# Mutating a minibinder against a Massilia VOC domain protein

The target is a VOC domain-containing protein from Massilia, and the sequence used may be a single domain of it.

Target sequence: MFPSQPNPLCARKNIVSNQKQRPDIKSDKLVVIFIPVRKGMMKEMKTFYGDVLSFTIYGSEFLVNNIENIRGQLQYSEITIDIAKNSLFQFNIESNFPEYCISLRQQGVVFNLLAMTPGGYMAEIMDPCNNSILIGCDSFENNGNVDISDWNEYRRY

Starting minibinder, 63 residues: MTFEEAVEQMRRQAEAFMELFPDDDVSATLEVERDGDRVTLSMSMYARKSKIRLQQRLVFEED

A model of the two together, with the target as the first chain:
Amino acid sequence: MFPSQPNPLCARKNIVSNQKQRPDIKSDKLVVIFIPVRKGMMKEMKTFYGDVLSFTIYGSEFLVNNIENIRGQLQYSEITIDIAKNSLFQFNIESNFPEYCISLRQQGVVFNLLAMTPGGYMAEIMDPCNNSILIGCDSFENNGNVDISDWNEYRRY
Amino acid sequence: MTFEEAVEQMRRQAEAFMELFPDDDVSATLEVERDGDRVTLSMSMYARKSKIRLQQRLVFEED
């Protein structure tokens, strides 16, 4: 019997394939949220969303929750962006959240929160421009048996 | 983009979001906060059954 083996490079592919499928959407409307990009950071930001998070990306747009109608648009902004506590969006993965988080950490992703809640796992990460992103997972599956006792800073007590 | 353009864009995005999830419990809120020379425009959209959450926060600095 083999436990599931997390692999940093395979985890990148698993991240894309493991993103939770969203309900069938019949509208042709498009929802776009702007992802602020500081001057000089566009290439690094495209690499982060496209390669590190493995989002489907078309030029400067990426799909949120793998939904064609919901996109993050990477855009240089003349507007000063407050990188306060509010996340720009949430995406979800299907399962094996601890292995997923380990893979992201190995790639240098900054985590502000790792938590186990009654409804599943949750994390908060930062992109290279210090925008906050939430990651959720409804499944408690931990097939790699990753030790999450280190996560006790994220638990309700 | 100007503050007025951002407000209108956020309104349109909230309307589009609600149309994408007609059978869901959808909420959308728009908040404007002024703190001295800083104006913060925040939009939050949530489709509860689908567990889809989007938020946009833009800050405008006045001279």
């Amino acid at each position: 019997m083999f436990p599931s083996q997390p692999n940093p490079l395979c985890a990148r592919k698993n991240i894309v394939s493991n993103q939770k499928q969203r309900p069938d959407i019949k509208s042709d409307k498009l929802v776009v949220i702007f992802i602020p990009v500081r001057k000089g950071m566009m290439k690094e930001m495209k690499t982060f969303y496209g390669d590190v998070l493995s989002f489907t990306i078309y030029g400067s747009e990426f799909l949120v929750n793998n939904i064609e109608n919901i996109r993050g648009q990477l855009q240089y902004s003349e507007i000063t962006i407050d990188i306060a506590k509010n996340s720009l969006f949430q995406f979800n993965i299907e399962s094996n959240f601890p292995e997923y988080c380990i893979s992201l950490r190995q790639q240098g992703v900054v985590f502000n929160l790792l938590a186990m809640t009654p409804g599943g796992y949750m994390a908060e990460i930062m992109d290279p421009c210090n925008n906050s992103i939430l990651i959720g997972c409804d499944s408690f599956e931990n097939n790699g048996n990753v030790d999450i006792s280190d996560w006790n800073e994220y638990r309700r007590y | 983009m100007t503050f007025e353009e951002a407000v209108e864009q956020m309104r349109r995005q909230a309307e589009a979001f609600m149309e994408l999830f007609p059978d869901d419990d959808v909420s959308a809120t728009l908040e404007v906060e002024r703190d001295g020379d800083r104006v913060t425009l925040s939009m939050s959209m949530y489709a509860r059954k689908s567990k889809i959450r989007l938020q946009q926060r833009l800050v405008f600095e006045e001279d």

The site centers on two target strands, Val31 to Phe34 and Phe89 to Phe91, together with Ile70 and nearby loops. The starting binder covers it mainly with its first helix and third strand.

All structures and changes in binding described here are predictions, not measurements. Each variant is made from the best design so far and compared with it, and its mutations carry forward only if it takes that place.

## 1. Q13M/F21L

Gln13, in the binder's first helix, rests on target Val31 and Val32 and hydrogen-bonds to the Val32 backbone. Binder Phe21, in a loop, contacts target Ile70. Predicted binding is essentially unchanged, and the starting design stays. Met13 keeps the packing without the hydrogen bond, and Leu21 only grazes target Ile25, so neither lost contact seems essential.

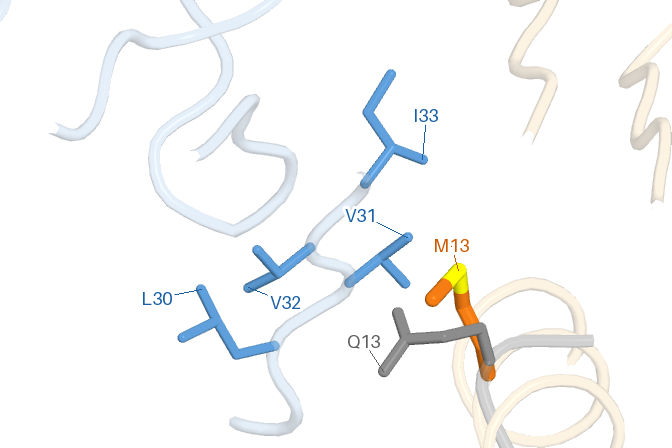
Q13M beside target Leu30 to Ile33, with the old side chain gray, the new one orange and target residues blue. In every panel, a dashed line is a polar contact in that particular model; the discussion ignores those that don't recur across predictions.

## 2. M1L/R53A

The binder's terminal Met1 touches target Ile79. Arg53, in its third strand, bonds to target Gln90 both backbone to backbone and through its side chain. The variant underperforms in silico. Leu1 makes no lasting contact and Ala53 keeps only the backbone bond; either change could be responsible.

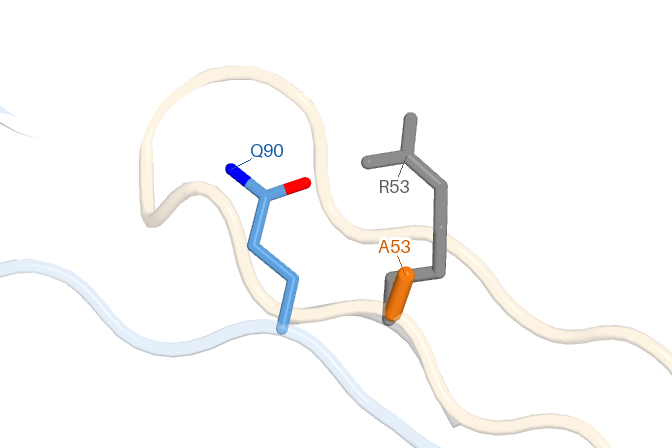
R53A beside target Gln90.

## 3. R53P

Binder Arg53, paired with target Gln90, is now mutated alone. Predicted binding is reduced, and the binder cannot be placed reliably. Proline lacks a backbone NH and fits poorly in strands, so it probably disrupts the pairing.

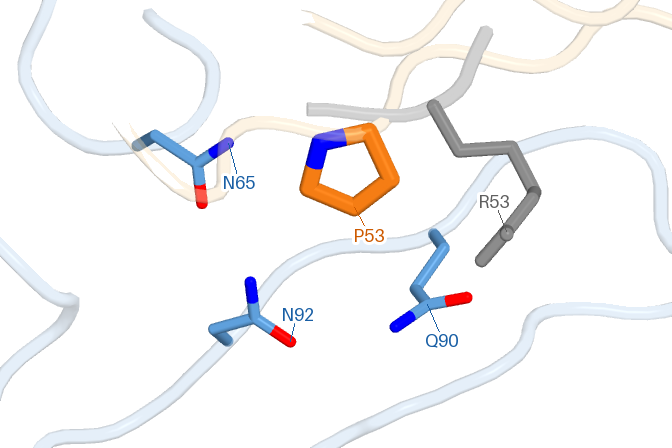
R53P with target Asn65, Gln90 and Asn92.

## 4. L20D/F60L

Leu20, in the binder's helix, lies against target Lys29, Val31, Asn69 and Ile70, while Phe60 in the third strand has no regular partner on the target. The calculation strongly disfavors the variant and yields no dependable pose. A carboxylate beside valine and isoleucine is a plausible cause, though F60L could also disturb the binder's fold.

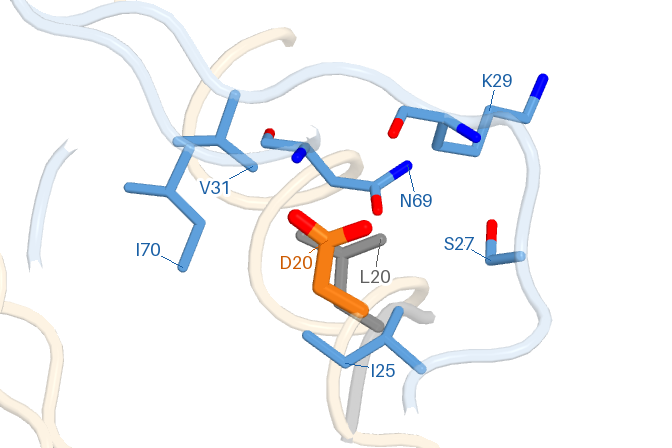
L20D near target Lys29, Val31, Asn69 and Ile70, with the variant overlaid on the earlier pose.

## 5. E19D/R53S

Glu19, in the binder's helix, leans on target Lys29, and binder Arg53 bonds to target Gln90. This variant is expected to be a stronger binder and becomes the best design so far. Asp19 retains Lys29 and adds a hydrogen bond to target Ser27, while Ser53 preserves the backbone pairing. The new bond may help, but the two mutations' effects cannot be separated.

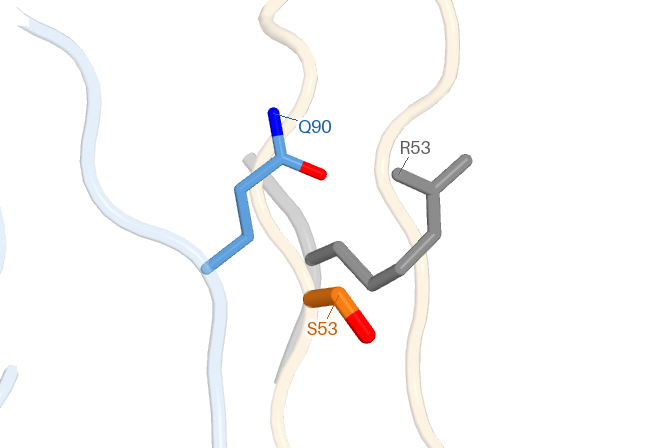
R53S beside target Gln90.

## 6. Q13N/Q56N/R57N

Binder Gln13 contacts target Val31 and the Val32 backbone. In the third strand, Gln56 touches target Phe34 and bonds to its backbone, and Arg57 forms a salt bridge with target Asp82 but sits near target Lys85. Predicted binding improves, making this the best design so far.

Asn13 keeps its hydrogen bond and touches both valines. Asn56 contacts target Ile33 and bonds to the backbones of Phe34 and Leu88. Asn57 meets target Asn86, bonds to the Ser87 backbone and pairs with Leu88.

The strand slides by two residues, so binder Gln55 now pairs with target Gln90, and binder Lys51 loses its salt bridge to target Asp138. Short amides appear to suit this exposed target backbone, although no single mutation can be credited.

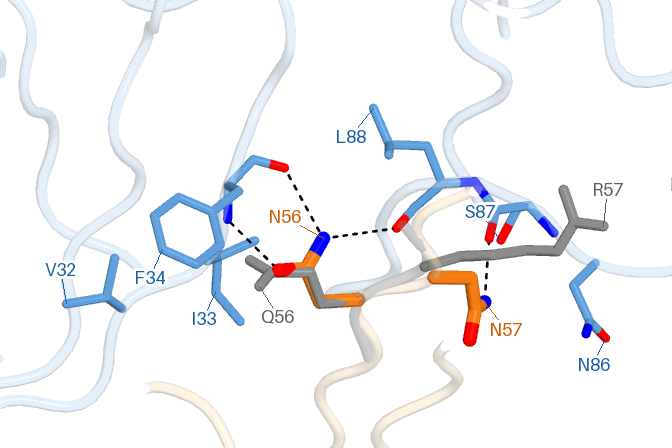
Q56N and R57N near target Val32 to Phe34 and Asn86 to Leu88, with the old binder overlaid on the new pose.

## 7. L20V/N56L

Binder Leu20 contacts target Asn69 and Ile70, and binder Asn56 bridges the backbones of target Phe34 and Leu88. The variant is expected to be a much weaker binder, and its placement is uncertain. Leucine's side chain cannot make those hydrogen bonds, and valine is shorter and less suited to a helix, so both may contribute.

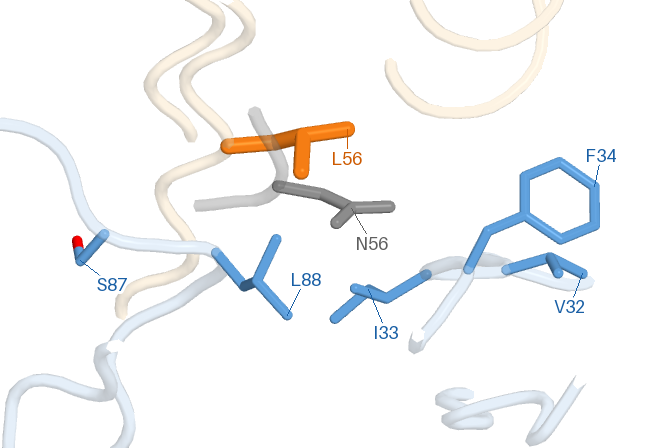
N56L near target Ile33, Phe34, Ser87 and Leu88.

## 8. E33S/L54Y/L58E

Glu33, in the binder's first strand, forms a salt bridge with target Lys85. In the third strand, Leu54 sits against target Ile70 and Phe91, and Leu58 against Phe34. Predicted binding falls sharply. Ser33 and Glu58 lose their partners, while Tyr54 additionally reaches target Val64 in an altered pose. The lost contacts or tyrosine's bulk could explain the drop.

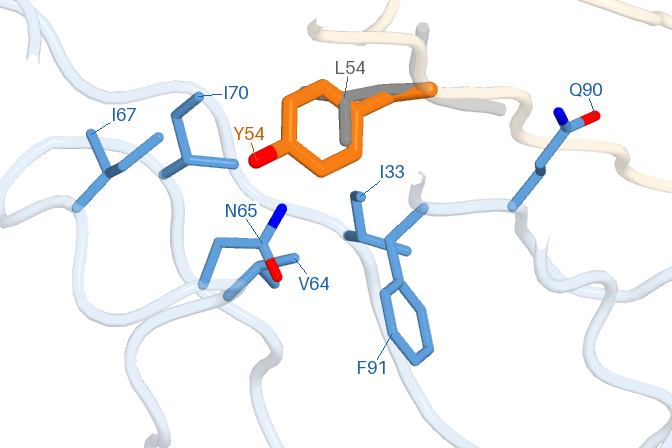
L54Y among target Ile33, Val64, Ile70 and Phe91.

## 9. L20R/L58I

Binder Leu20 touches target Asn69 and Ile70, and binder Leu58 touches target Phe34. The variant underperforms badly in silico. Ile58 keeps its contact, but Arg20 trades its packing for a hydrogen bond to the backbone of target Glu68, and the strand slips back to its earlier register. Lost nonpolar packing at position 20 is the likelier cause, though unproven.

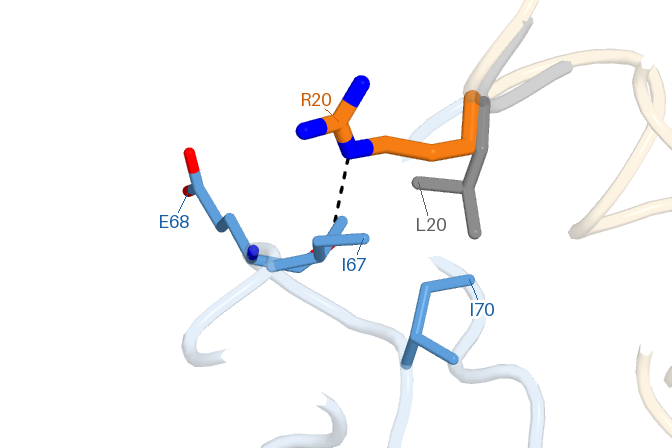
L20R near target Ile67, Glu68 and Ile70, with the old binder overlaid on the new pose.

## 10. A16D

Ala16, in the binder's helix, fits against target Lys29 and Leu30. The mutation is strongly disfavored by the calculation. Asp16 bonds to the Leu30 backbone, but the binder moves, separating its Leu20 from target Ile70 and its Gln55 backbone from target Gln90. This spot probably has little tolerance for a larger, charged side chain.

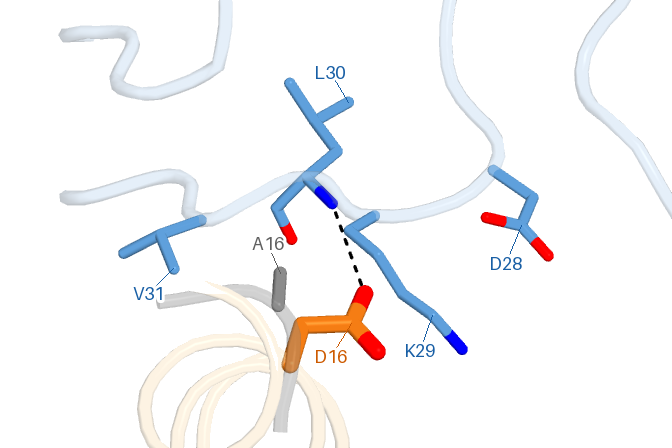
A16D beside target Asp28 to Val31.

## 11. I52L

Ile52, in the binder's third strand, contacts target Asn65. The variant outperforms the best design so far in silico and replaces it. Leu52 lies against target Gln21 and Ile67, and as the binder resettles, its Leu20 moves from target Ile70 to Pro23. Both side chains are nonpolar and similar in size, so leucine's shape probably fits better.

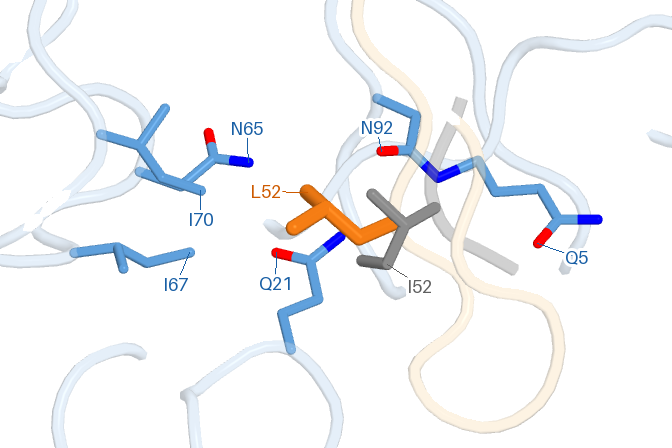
I52L among target Gln21, Asn65, Ile67 and Ile70.

## 12. S53H

Binder Ser53 makes a backbone hydrogen bond with target Asn92. With histidine there, predicted binding is reduced. His53 only brushes target Gln90 to Asn92, and binder Phe21 and Pro22 leave target Pro23 and Ile25. The ring may be too bulky for this arrangement.

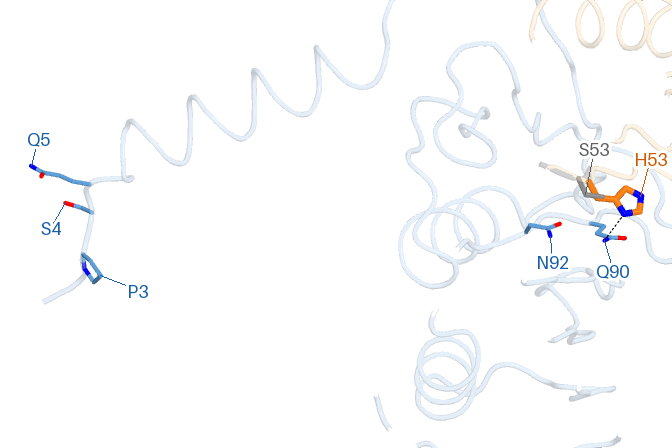
S53H near target Gln90 and Asn92.

## 13. A6R/L54A/N56F

Ala6, in the binder's helix, lightly touches target Phe34. Binder Leu54 contacts target Ile70 and Phe91, and binder Asn56 bonds to the Phe34 and Leu88 backbones. Much weaker binding is expected, and no reliable complex emerges. Alanine presumably leaves a gap and phenylalanine forfeits the hydrogen bonds, but each mutation's share is unknown.

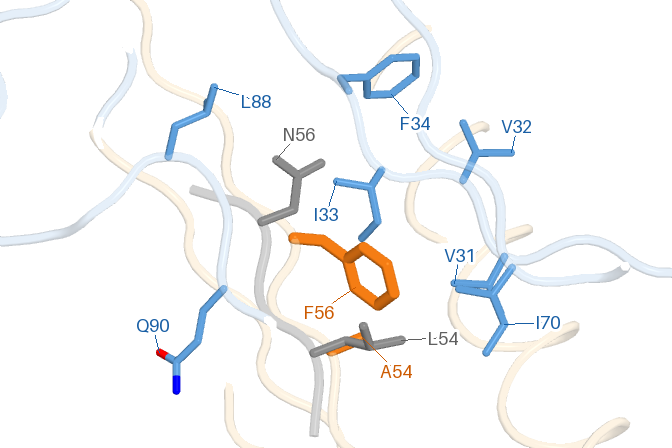
L54A and N56F near target Ile33, Phe34, Ile70 and Leu88, with the variant overlaid on the earlier pose.

## 14. S53M/Q55R

Binder Ser53 bonds to target Asn92, while binder Gln55 engages target Gln90 through backbone and side chain. The calculation disfavors this pair. Met53 takes over Gln90, and Arg55 moves to target Asn86 and Leu88. This restores the starting register, which may be the less favorable one.

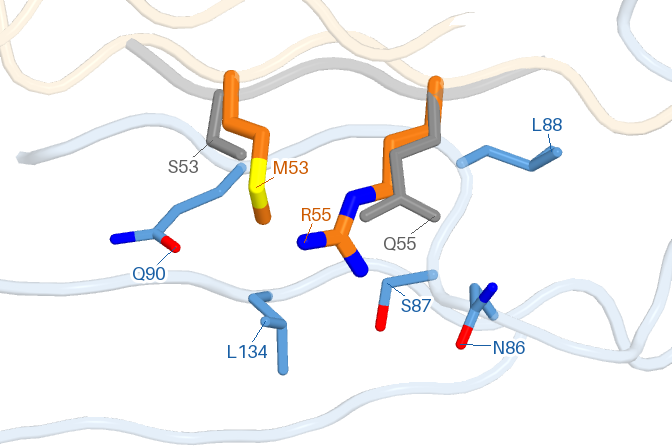
S53M and Q55R near target Asn86 to Leu88 and Gln90, with the old binder overlaid on the new pose.

## 15. D19E/R38K/K51R

Binder Asp19 forms a salt bridge with target Lys29, and Arg38, in the binder's second strand, skims target Thr80, Asp82 and Ile83. Lys51, in the third strand, makes backbone hydrogen bonds with target Gln21 and Asn92, despite the nearby positive charge of target Lys20. Predicted binding is greatly reduced.

Glu19 bonds to target Ser27 and still touches Lys29, Lys38 has no stable contact, and Arg51 forms a salt bridge with target Asp138. Binder Leu54 and Gln55 lose target Phe91 and Gln90, suggesting that these charge-preserving mutations together unseat the strand.

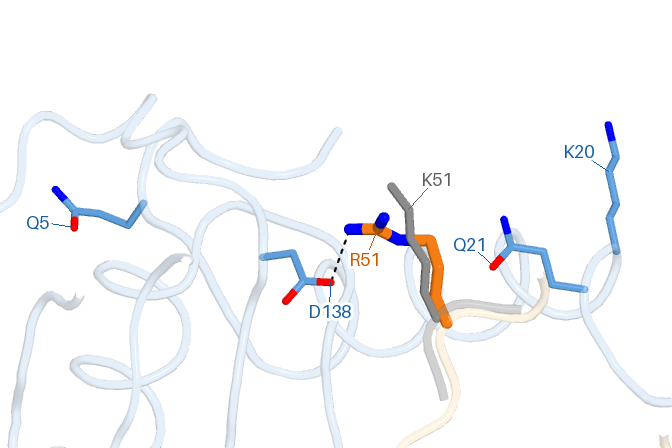
K51R near target Lys20, Gln21 and Asp138.

## 16. F17Y/L20H/L52Y

In the binder's helix, Phe17 rests on target Val31 and Leu20 on Pro23 and Asn69. Binder Leu52 contacts target Gln21 and Ile67. The variant fares far worse in silico, with no trustworthy pose. All three mutations put polar rings at nonpolar positions, which may impair packing.

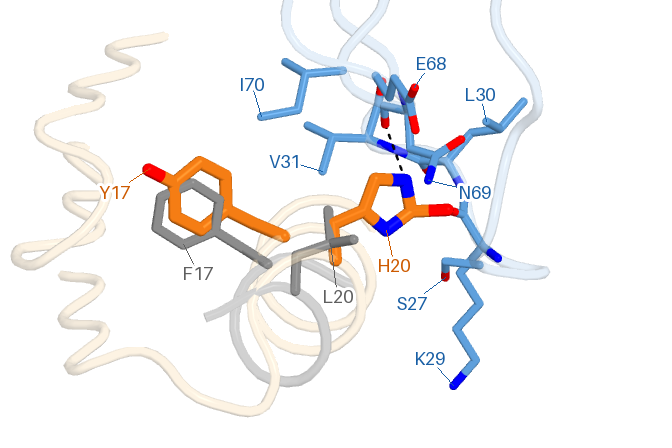
F17Y and L20H near target Lys29, Val31, Asn69 and Ile70.

## 17. S50Q/K51Y/L54M

Ser50, in a binder loop, bonds to the backbone of target Lys20. Binder Lys51 bonds to target Gln21 and Asn92, and binder Leu54 contacts target Ile70 and Phe91. A much weaker binder is predicted. Gln50 and Tyr51 make only glancing contacts, and the strand reverts to its starting register. Met54 meets target Val31, Ile33, Ile70 and Phe89, which apparently does not offset the lost hydrogen bonds.

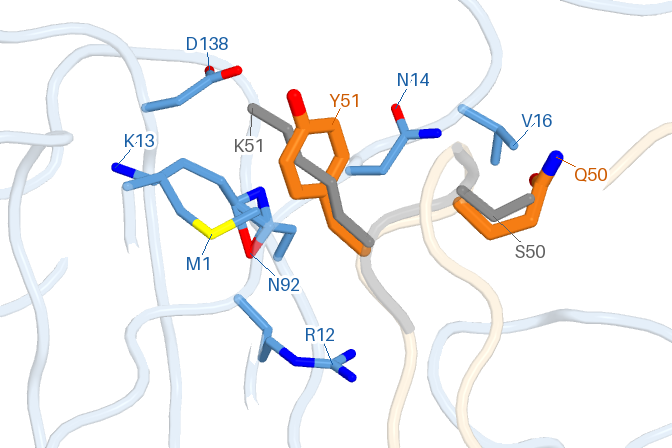
S50Q and K51Y near target Arg12, Lys13, Asn92 and Asp138, with the old binder overlaid on the new pose.

## 18. S53M

Binder Ser53, bonded to target Asn92, is mutated to methionine on its own. The variant underperforms in silico. Met53 touches target Phe89 and pairs with Gln90, while binder Leu20 and Phe21 lose target Pro23. S53M is therefore enough to reduce predicted binding without Q55R, probably by drawing the strand back to its old register.

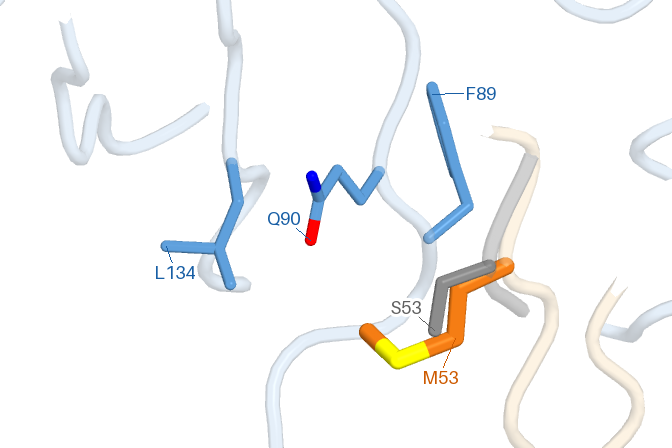
S53M near target Phe89 and Gln90, with the old binder overlaid on the new pose.

## The final design

The best design overall is variant 11, carrying Q13N/E19D/I52L/R53S/Q56N/R57N. Its interface is modelled with confidence, and it is expected to be a much stronger binder than the starting design.

Final sequence: MTFEEAVEQMRRNAEAFMDLFPDDDVSATLEVERDGDRVTLSMSMYARKSKLSLQNNLVFEED

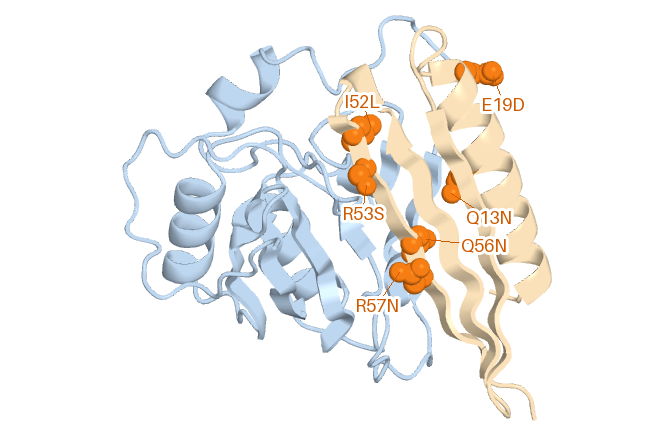
The final complex, with the target pale blue, the binder pale orange and side chains that differ from the start as orange spheres.

## What the predictions favor

The predictions favor a binder strand in which Ser53 bonds to target Asn92, Gln55 pairs with Gln90 and Asn57 pairs with Leu88. Short polar side chains suit binder positions 13, 56 and 57, where they reach target backbone, and aspartate at 19 complements target Lys29.

Nonpolar binder residues supply the packing: Phe17 on target Val31, Leu20 on Pro23, Leu52 on Ile67, Leu54 on Ile70 and Phe91, and Leu58 on Phe34. Every variant that replaces Leu20, Leu54 or Asn56 is strongly disfavored, although each also carries other mutations.

Single mutations give the clearest guidance on the binder: leucine over isoleucine at 52, alanine over aspartate at 16, and no proline, histidine or methionine at 53. Gaining a salt bridge to target Asp138 or an extra hydrogen bond does not appear worth disturbing the strand pairing.